Researcher: Which surface does this minibinder cover? The target is the GIY-YIG domain of UPF0213 protein DVU_3309, from Nitratidesulfovibrio vulgaris.

The target sequence is: EVWFVYLLRCADGTLYCGVTNNIERRLTQHHRGRGARYTRGRAPFILLGHAPFPGRGEAQRVEYRIKRQPTDQKLA

The 69-residue starting binder is: NPPTREQKERAIRLLEELIRLAAAAPGKPPSEELIEVIAELISGIENGKVDDDFLNDISDKIEEFKAQQ

In silico complex, binder last:
């Protein structure tokens, strides 16, 4: 089962990182205000890109590394 | 010193290139090194620390990744 790490640019210029097995469905959730607490109220979103991983656990580990960067992150 | 408009636009173009590299092989995960460079650039963009030396370093790393493909 392929899982994706993806990056969104929010309307306020901040970035959001997430994981999903269905990019189109997840983007729809974000635009409807049902994607994540951080992205609520920050529409519209631009998908900057996504990268595939062989499983959910691998994708989540990569998401964690991205969010753990030492500067104050706006990635939720 | 805040980044110039040109530096911000360059940073976004480099990020798009990195994401294209990360997605270039369907079913094959990107290397940890590539992910680290993506995270480094994202951090720079968020904190406004994308001076020319930083952007040149990212660009050099992108060229290294391209040469490995």
């Amino acid at each position: 089962e392929v899982w994706f790490v993806y990056l969104l640019r929010c309307a306020d210029g901040t970035l959001y990182c997430g994981v999903t097995n269905n990019i189109e469905r997840r983007l729809t959730q974000h635009h409807r205000g049902r994607g994540a607490r951080y992205t609520r109220g920050r529409a519209p979103f631009i998908l900057l890109g996504h990268a595939p991983f062989p499983g959910r656990g691998e994708a989540q580990r990569v998401e964690y590394r991205i969010k753990r960067q030492p500067t104050d992150q706006k990635l939720a | 010193n805040p980044p110039t408009r040109e530096q911000k636009e360059r940073a976004i173009r480099l990020l798009e290139e990195l994401i294209r590299l990360a997605a270039a092989a369907p079913g094959k995960p990107p290397s940890e090194e590539l992910i680290e460079v993506i995270a480094e650039l994202i951090s720079g963009i968020e904190n406004g620390k994308v001076d020319d030396d930083f952007l040149n370093d990212i660009s050099d790393k992108i060229e290294e990744f391209k040469a490995q493909q």

Modeller: The site spans several strands, a neighboring helix and the loop that follows it. All structures and binding outcomes here are computational estimates, and none has been measured.

Researcher: What does E46Y+N47H do in the binder's second helix?

Modeller: The starting binder has no reliable placement on the target, so neither old residue has contacts to describe. This mutant ranks worse. Its placement is also uncertain, leaving no structural explanation. The start remains the reference, meaning the best design so far, on which each mutant is built and against which it is judged.

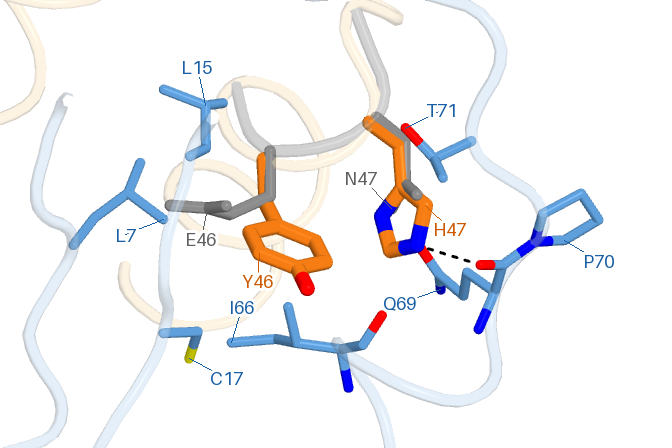
E46Y+N47H is shown near target L15, I66 and Q69, with the old binder overlaid on the new pose, old side chains gray, new ones orange and target residues blue. Dashes in these pictures mark polar contacts in a single prediction; only those that persist from model to model count as bonds in the text.

Researcher: And A22L, in the first helix?

Modeller: Binder A22 likewise has no dependable contacts. Predicted binding is greatly improved, and A22L enters the reference. The binder now takes a defined position, with L22 against target A51 and F53. Leucine probably reaches a hydrophobic patch that alanine is too short to cover.

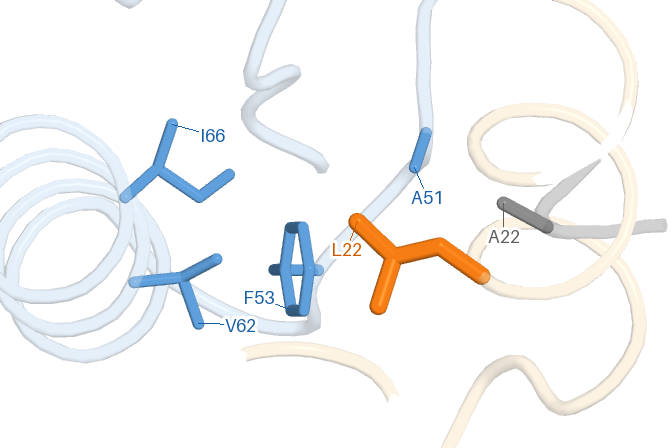
A22L is shown with target A51, F53, V62 and I66.

Researcher: How does E16Q compare?

Modeller: Binder E16, also in the first helix, rests against target L48. The calculation favors the mutation, so it is kept. Q16 holds that contact and adds a hydrogen bond to the L48 backbone. Its amide can donate a hydrogen bond, unlike charged glutamate, and a neutral group may also sit more comfortably beside leucine.

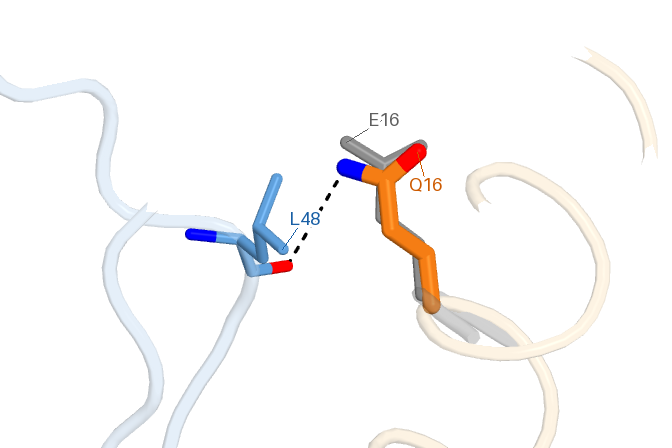
E16Q is shown beside target L48.

Researcher: What about A23W?

Modeller: A23, in the binder's first helix, lies against target A51. This mutant ranks far worse, and alanine stays. W23 meets target P52 instead. Binder A39 gains contact with target R68, but binder L22 leaves target F53, and binder E32 loses its salt bridge to target R65. The bulky ring seems to shift the binder off its seat.

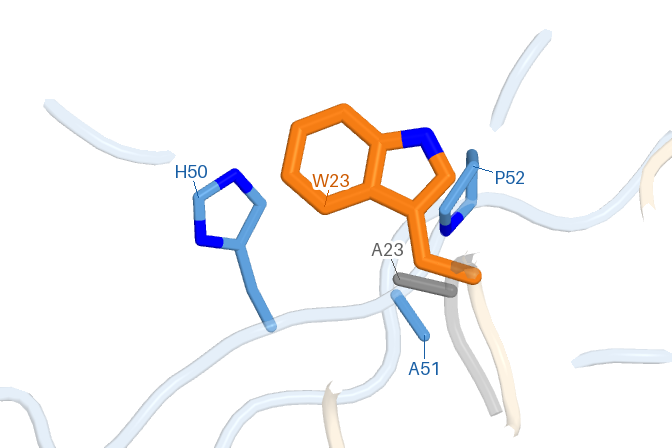
A23W is shown with target H50, A51 and P52.

Researcher: What happens with S43A+E46K in the second helix?

Modeller: Binder S43 only grazes target Q69, as binder E46 does target L15. The pair is strongly disfavored and is dropped. A43 sits against Q69, while K46 contacts target K74 and L75 and hydrogen-bonds to the K74 backbone. Other contacts form along that helix, but binder Q16 loses its hydrogen bond to target L48, and binder I19 loses its packing there. The second helix may gain at the first's expense, though neither mutation can be blamed alone.

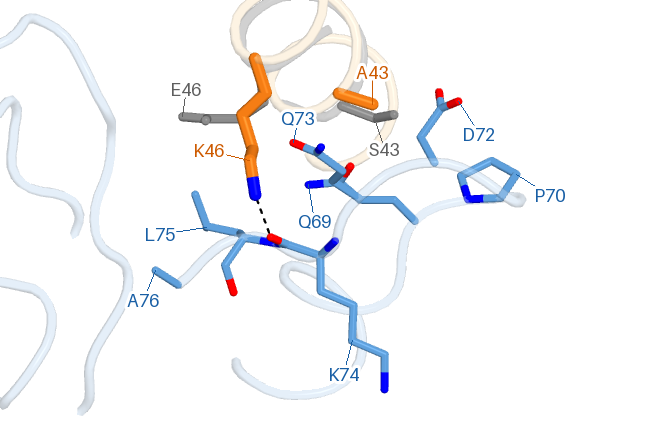
S43A+E46K is shown with target Q69, D72, K74 and L75.

Researcher: And A39W?

Modeller: Binder A39, midway along the second helix, touches target I66. Tryptophan is predicted to destabilize the complex severely, so the reference stands. W39 lies against target R68 and hydrogen-bonds to its backbone, while binder I35 moves from target V62 to I66. Binder E36 also gains a salt bridge to R68. Despite those additions, a small residue probably lets the helices fit together better.

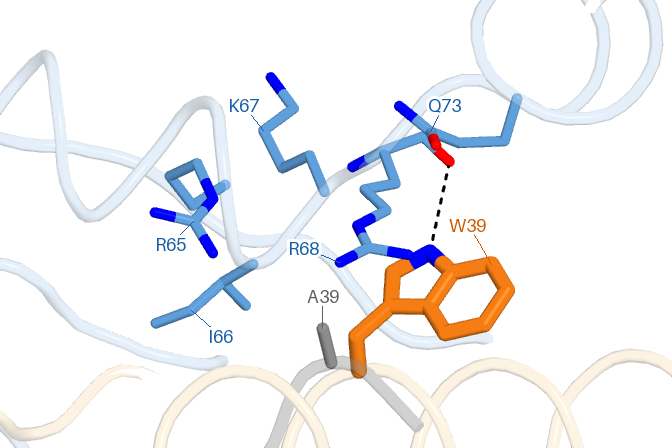
A39W is shown with target R65, I66 and R68.

Researcher: How does I35L+A39Y+I42D fare?

Modeller: These share a face of the binder's second helix: I35 contacts target V62 and R65, A39 contacts target I66, and I42 contacts target L7 and L15. The mutant ranks far worse and is set aside. It has no trustworthy placement. Crowding by tyrosine and a charge facing leucines are plausible causes, but their effects cannot be separated.

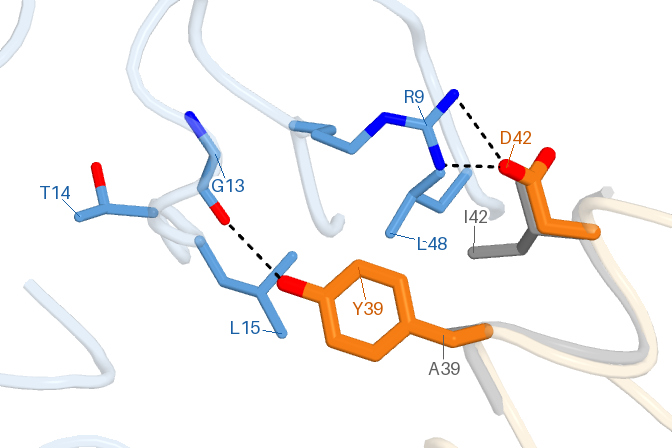
A39Y and I42D are shown near target R9, L15 and L48, with the old binder overlaid on the new pose.

Researcher: What about E32R+I45Y, at opposite ends of that helix?

Modeller: Binder E32 forms a salt bridge with target R65, and binder I45 leans on target L15. Predicted binding is improved, and both mutations carry forward. Y45 keeps the L15 contact and hydrogen-bonds to the backbone of target G13, while binder E9 gains a salt bridge to target R9. R32 puts a positive charge near the positive R65, so tyrosine looks the likelier contributor, although the pair does not establish that.

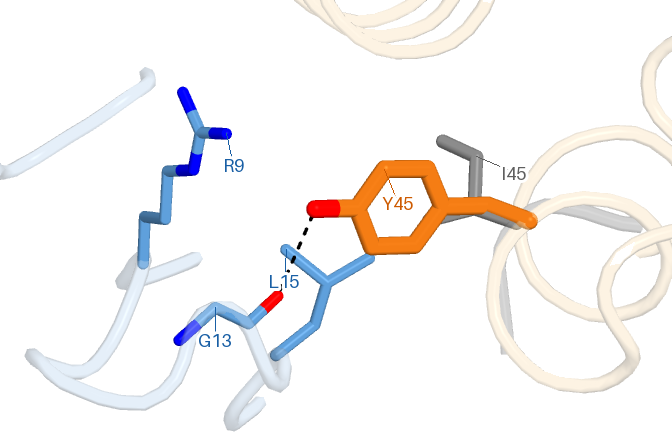
I45Y is shown with target R9, G13 and L15.

Researcher: And L15N+A23E+I35Y?

Modeller: The binder's own L15, in its first helix, touches target L7. Binder A23 meets target A51, and binder I35 meets target V62 and R65. The calculation strongly disfavors this combination, leaving the reference as it is. No clear binding arrangement survives. Polar groups at hydrophobic contacts and extra bulk against the target helix could each contribute.

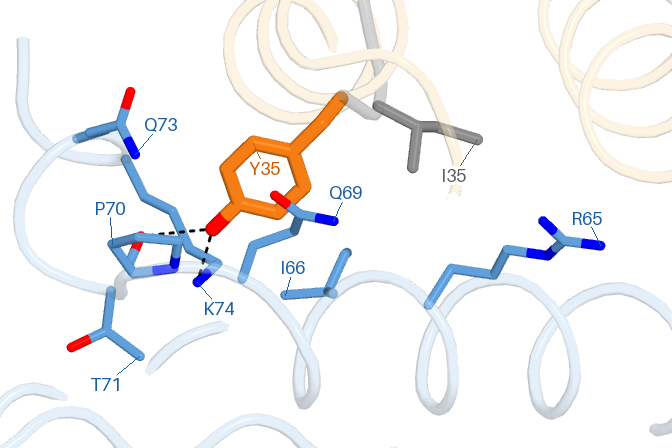
I35Y is shown with target R65, I66, Q69 and P70.

Researcher: What does I19F+R32E+E46K do?

Modeller: Binder I19, in the first helix, covers target L7, G49 and H50. Binder R32 is near target R65, and binder E46 now hydrogen-bonds to the backbone of target L15. This mutant ranks better and becomes the reference. F19 keeps the isoleucine's contacts and extends to target V5 and Y6, and E32 restores the salt bridge. K46 has no persistent partner, and binder Q16 loses its hydrogen bond. Broader packing and complementary charge plausibly outweigh those losses.

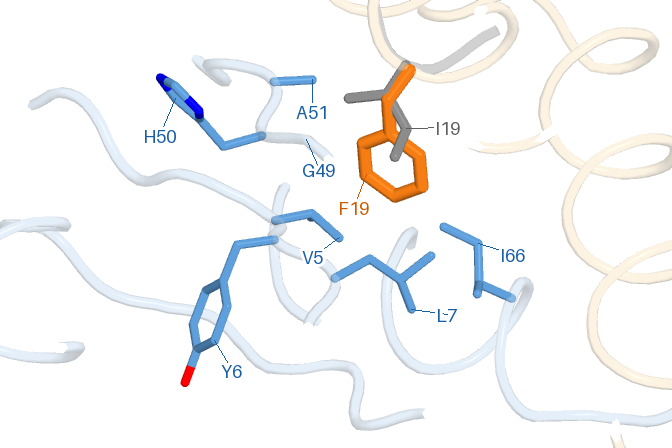
I19F is shown with target V5, Y6, L7, G49 and H50.

Researcher: How about E9G+Y45L?

Modeller: Binder E9 pairs with target R9, while binder Y45 engages target L15 and the G13 backbone. Predicted binding is reduced, so neither is kept. G9 makes no lasting contact, and L45 merely brushes L15. Binder E32 gains a salt bridge to target R61, but binder F19 loses target Y6. The missing polar contacts may explain the result, and glycine could also weaken the first helix.

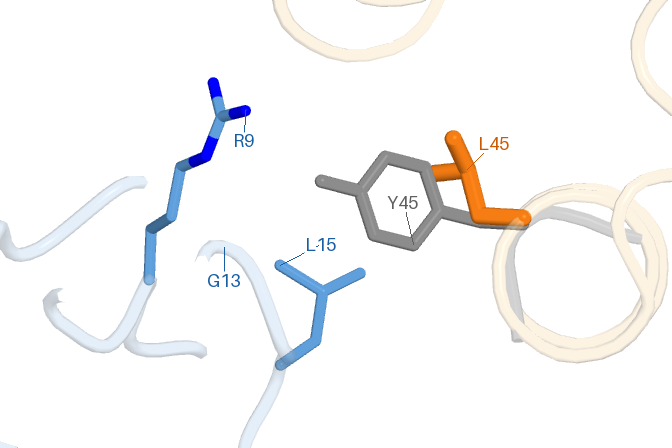
Y45L is shown with target R9, G13 and L15.

Researcher: And I35D+E36Y?

Modeller: Binder I35 lies against target V62 and R65, and binder E36 scarcely reaches R65. Predicted binding is essentially unchanged, and the reference stays. D35 forms a salt bridge with R65, and Y36 rests along the same arginine. These may offset the lost packing on V62 and between binder P30 and target F53.

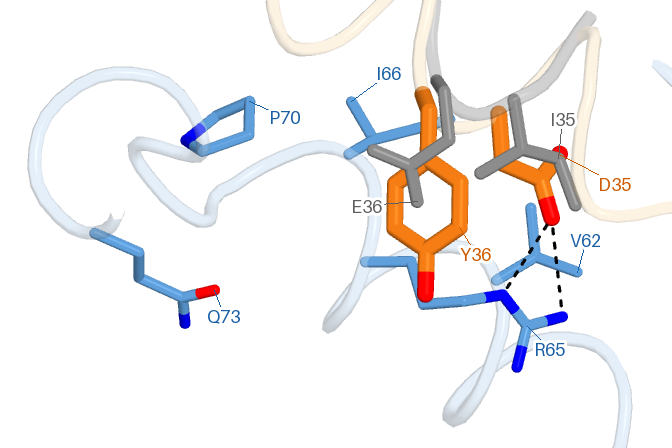
I35D+E36Y is shown with target V62, R65 and I66.

Researcher: What does the reversal F19I do on its own?

Modeller: Binder F19 spans target V5, Y6, L7, G49 and H50. Isoleucine ranks worse, so phenylalanine remains. I19 misses V5 and Y6, and binder P30 leaves target F53, although the hydrogen bond from binder Q16 to target L48 returns. This mutant isolates the value of F19, which probably comes from the ring's wider coverage of the strands.

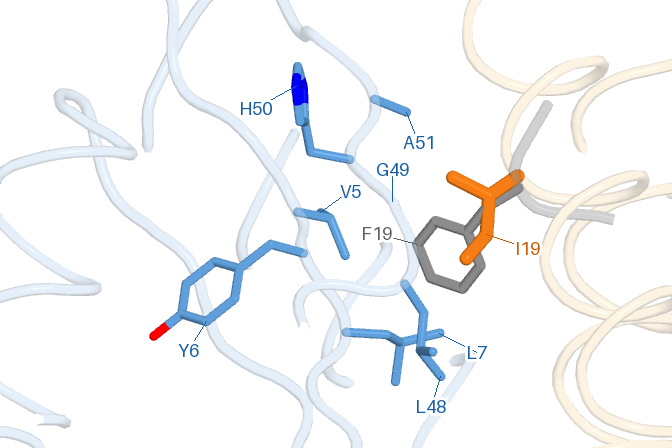
F19I is shown with target V5, Y6, L7, G49 and H50.

Researcher: And Q16K+F19I?

Modeller: Binder Q16 touches target L48, beside the strand patch under binder F19. The pair is predicted to destabilize the complex greatly and is not adopted. K16 still touches L48, and I19 contacts target L7, L48, G49 and H50. The drop exceeds that of F19I alone, suggesting an added cost from lysine, perhaps because it puts charge beside leucine without making glutamine's backbone hydrogen bond.

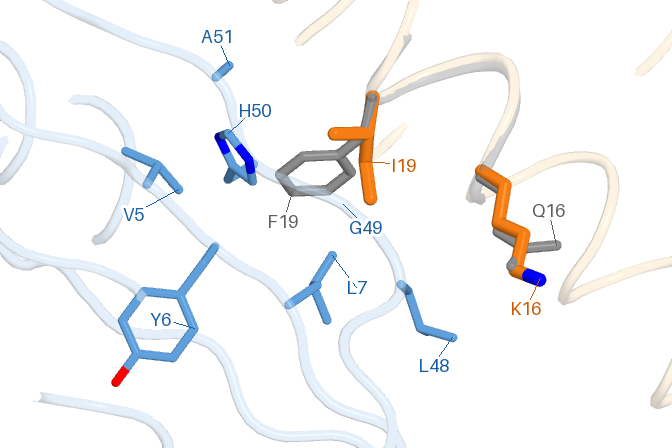
Q16K+F19I is shown with target L7, L48, G49 and H50.

Researcher: What about I42W?

Modeller: Binder I42 sits on target L7 and L15. The calculation disfavors tryptophan, and isoleucine is retained. W42 keeps those contacts and also reaches target Y16, C17, I66 and K67, but binder E9 and I12 both lose target R9. Accommodating the ring may pull the first helix from that edge.

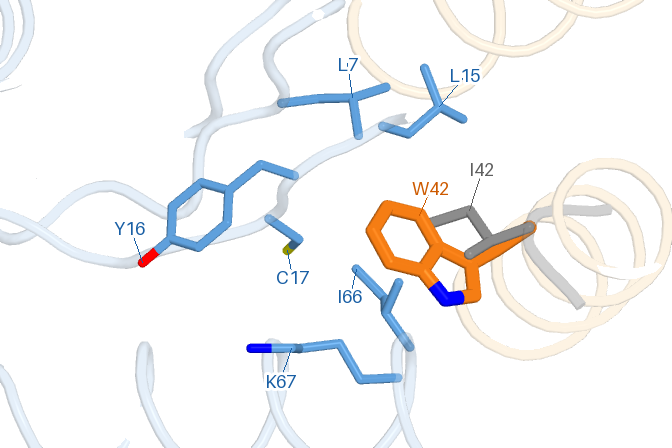
I42W is shown with target L7, L15, Y16, C17, I66 and K67.

Researcher: Which design ranks best overall?

Modeller: The one carrying E16Q+I19F+A22L+I45Y+E46K. It ranks far better than the start, and its interface is predicted with confidence.

Its sequence is: NPPTREQKERAIRLLQELFRLLAAAPGKPPSEELIEVIAELISGYKNGKVDDDFLNDISDKIEEFKAQQ

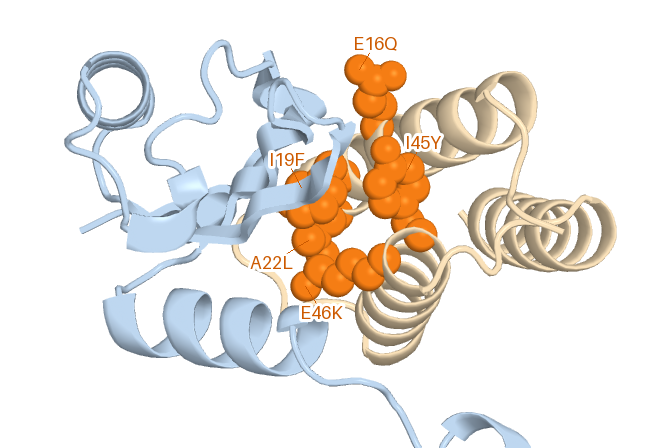
The whole final complex is shown with the target pale blue, the binder pale orange and side chains that differ from the start as orange spheres.

Researcher: So what does this target want from a binder?

Modeller: The predictions favor a hydrophobic face with carefully sized side chains. On the binder's first helix, single mutations support aromatic F19 across the strands, L22 against target A51 and F53, and neutral Q16 beside target L48. Binder I12, L15, P30, I35, I38 and I42 complete the packing, although aspartate is tolerated at 35 alongside Y36.

At the edges, the favored designs pair binder E9 and E32 with target R9 and R65, and binder Y45 with target G13 and L15, though that evidence comes from combined mutations. The calculation disfavors tryptophan in place of binder A23, A39 or I42, as well as the combinations that put polar residues at binder positions 15, 23 or 42. It favors keeping 23 and 39 small, and avoiding bulk that adds contacts while displacing the existing ones.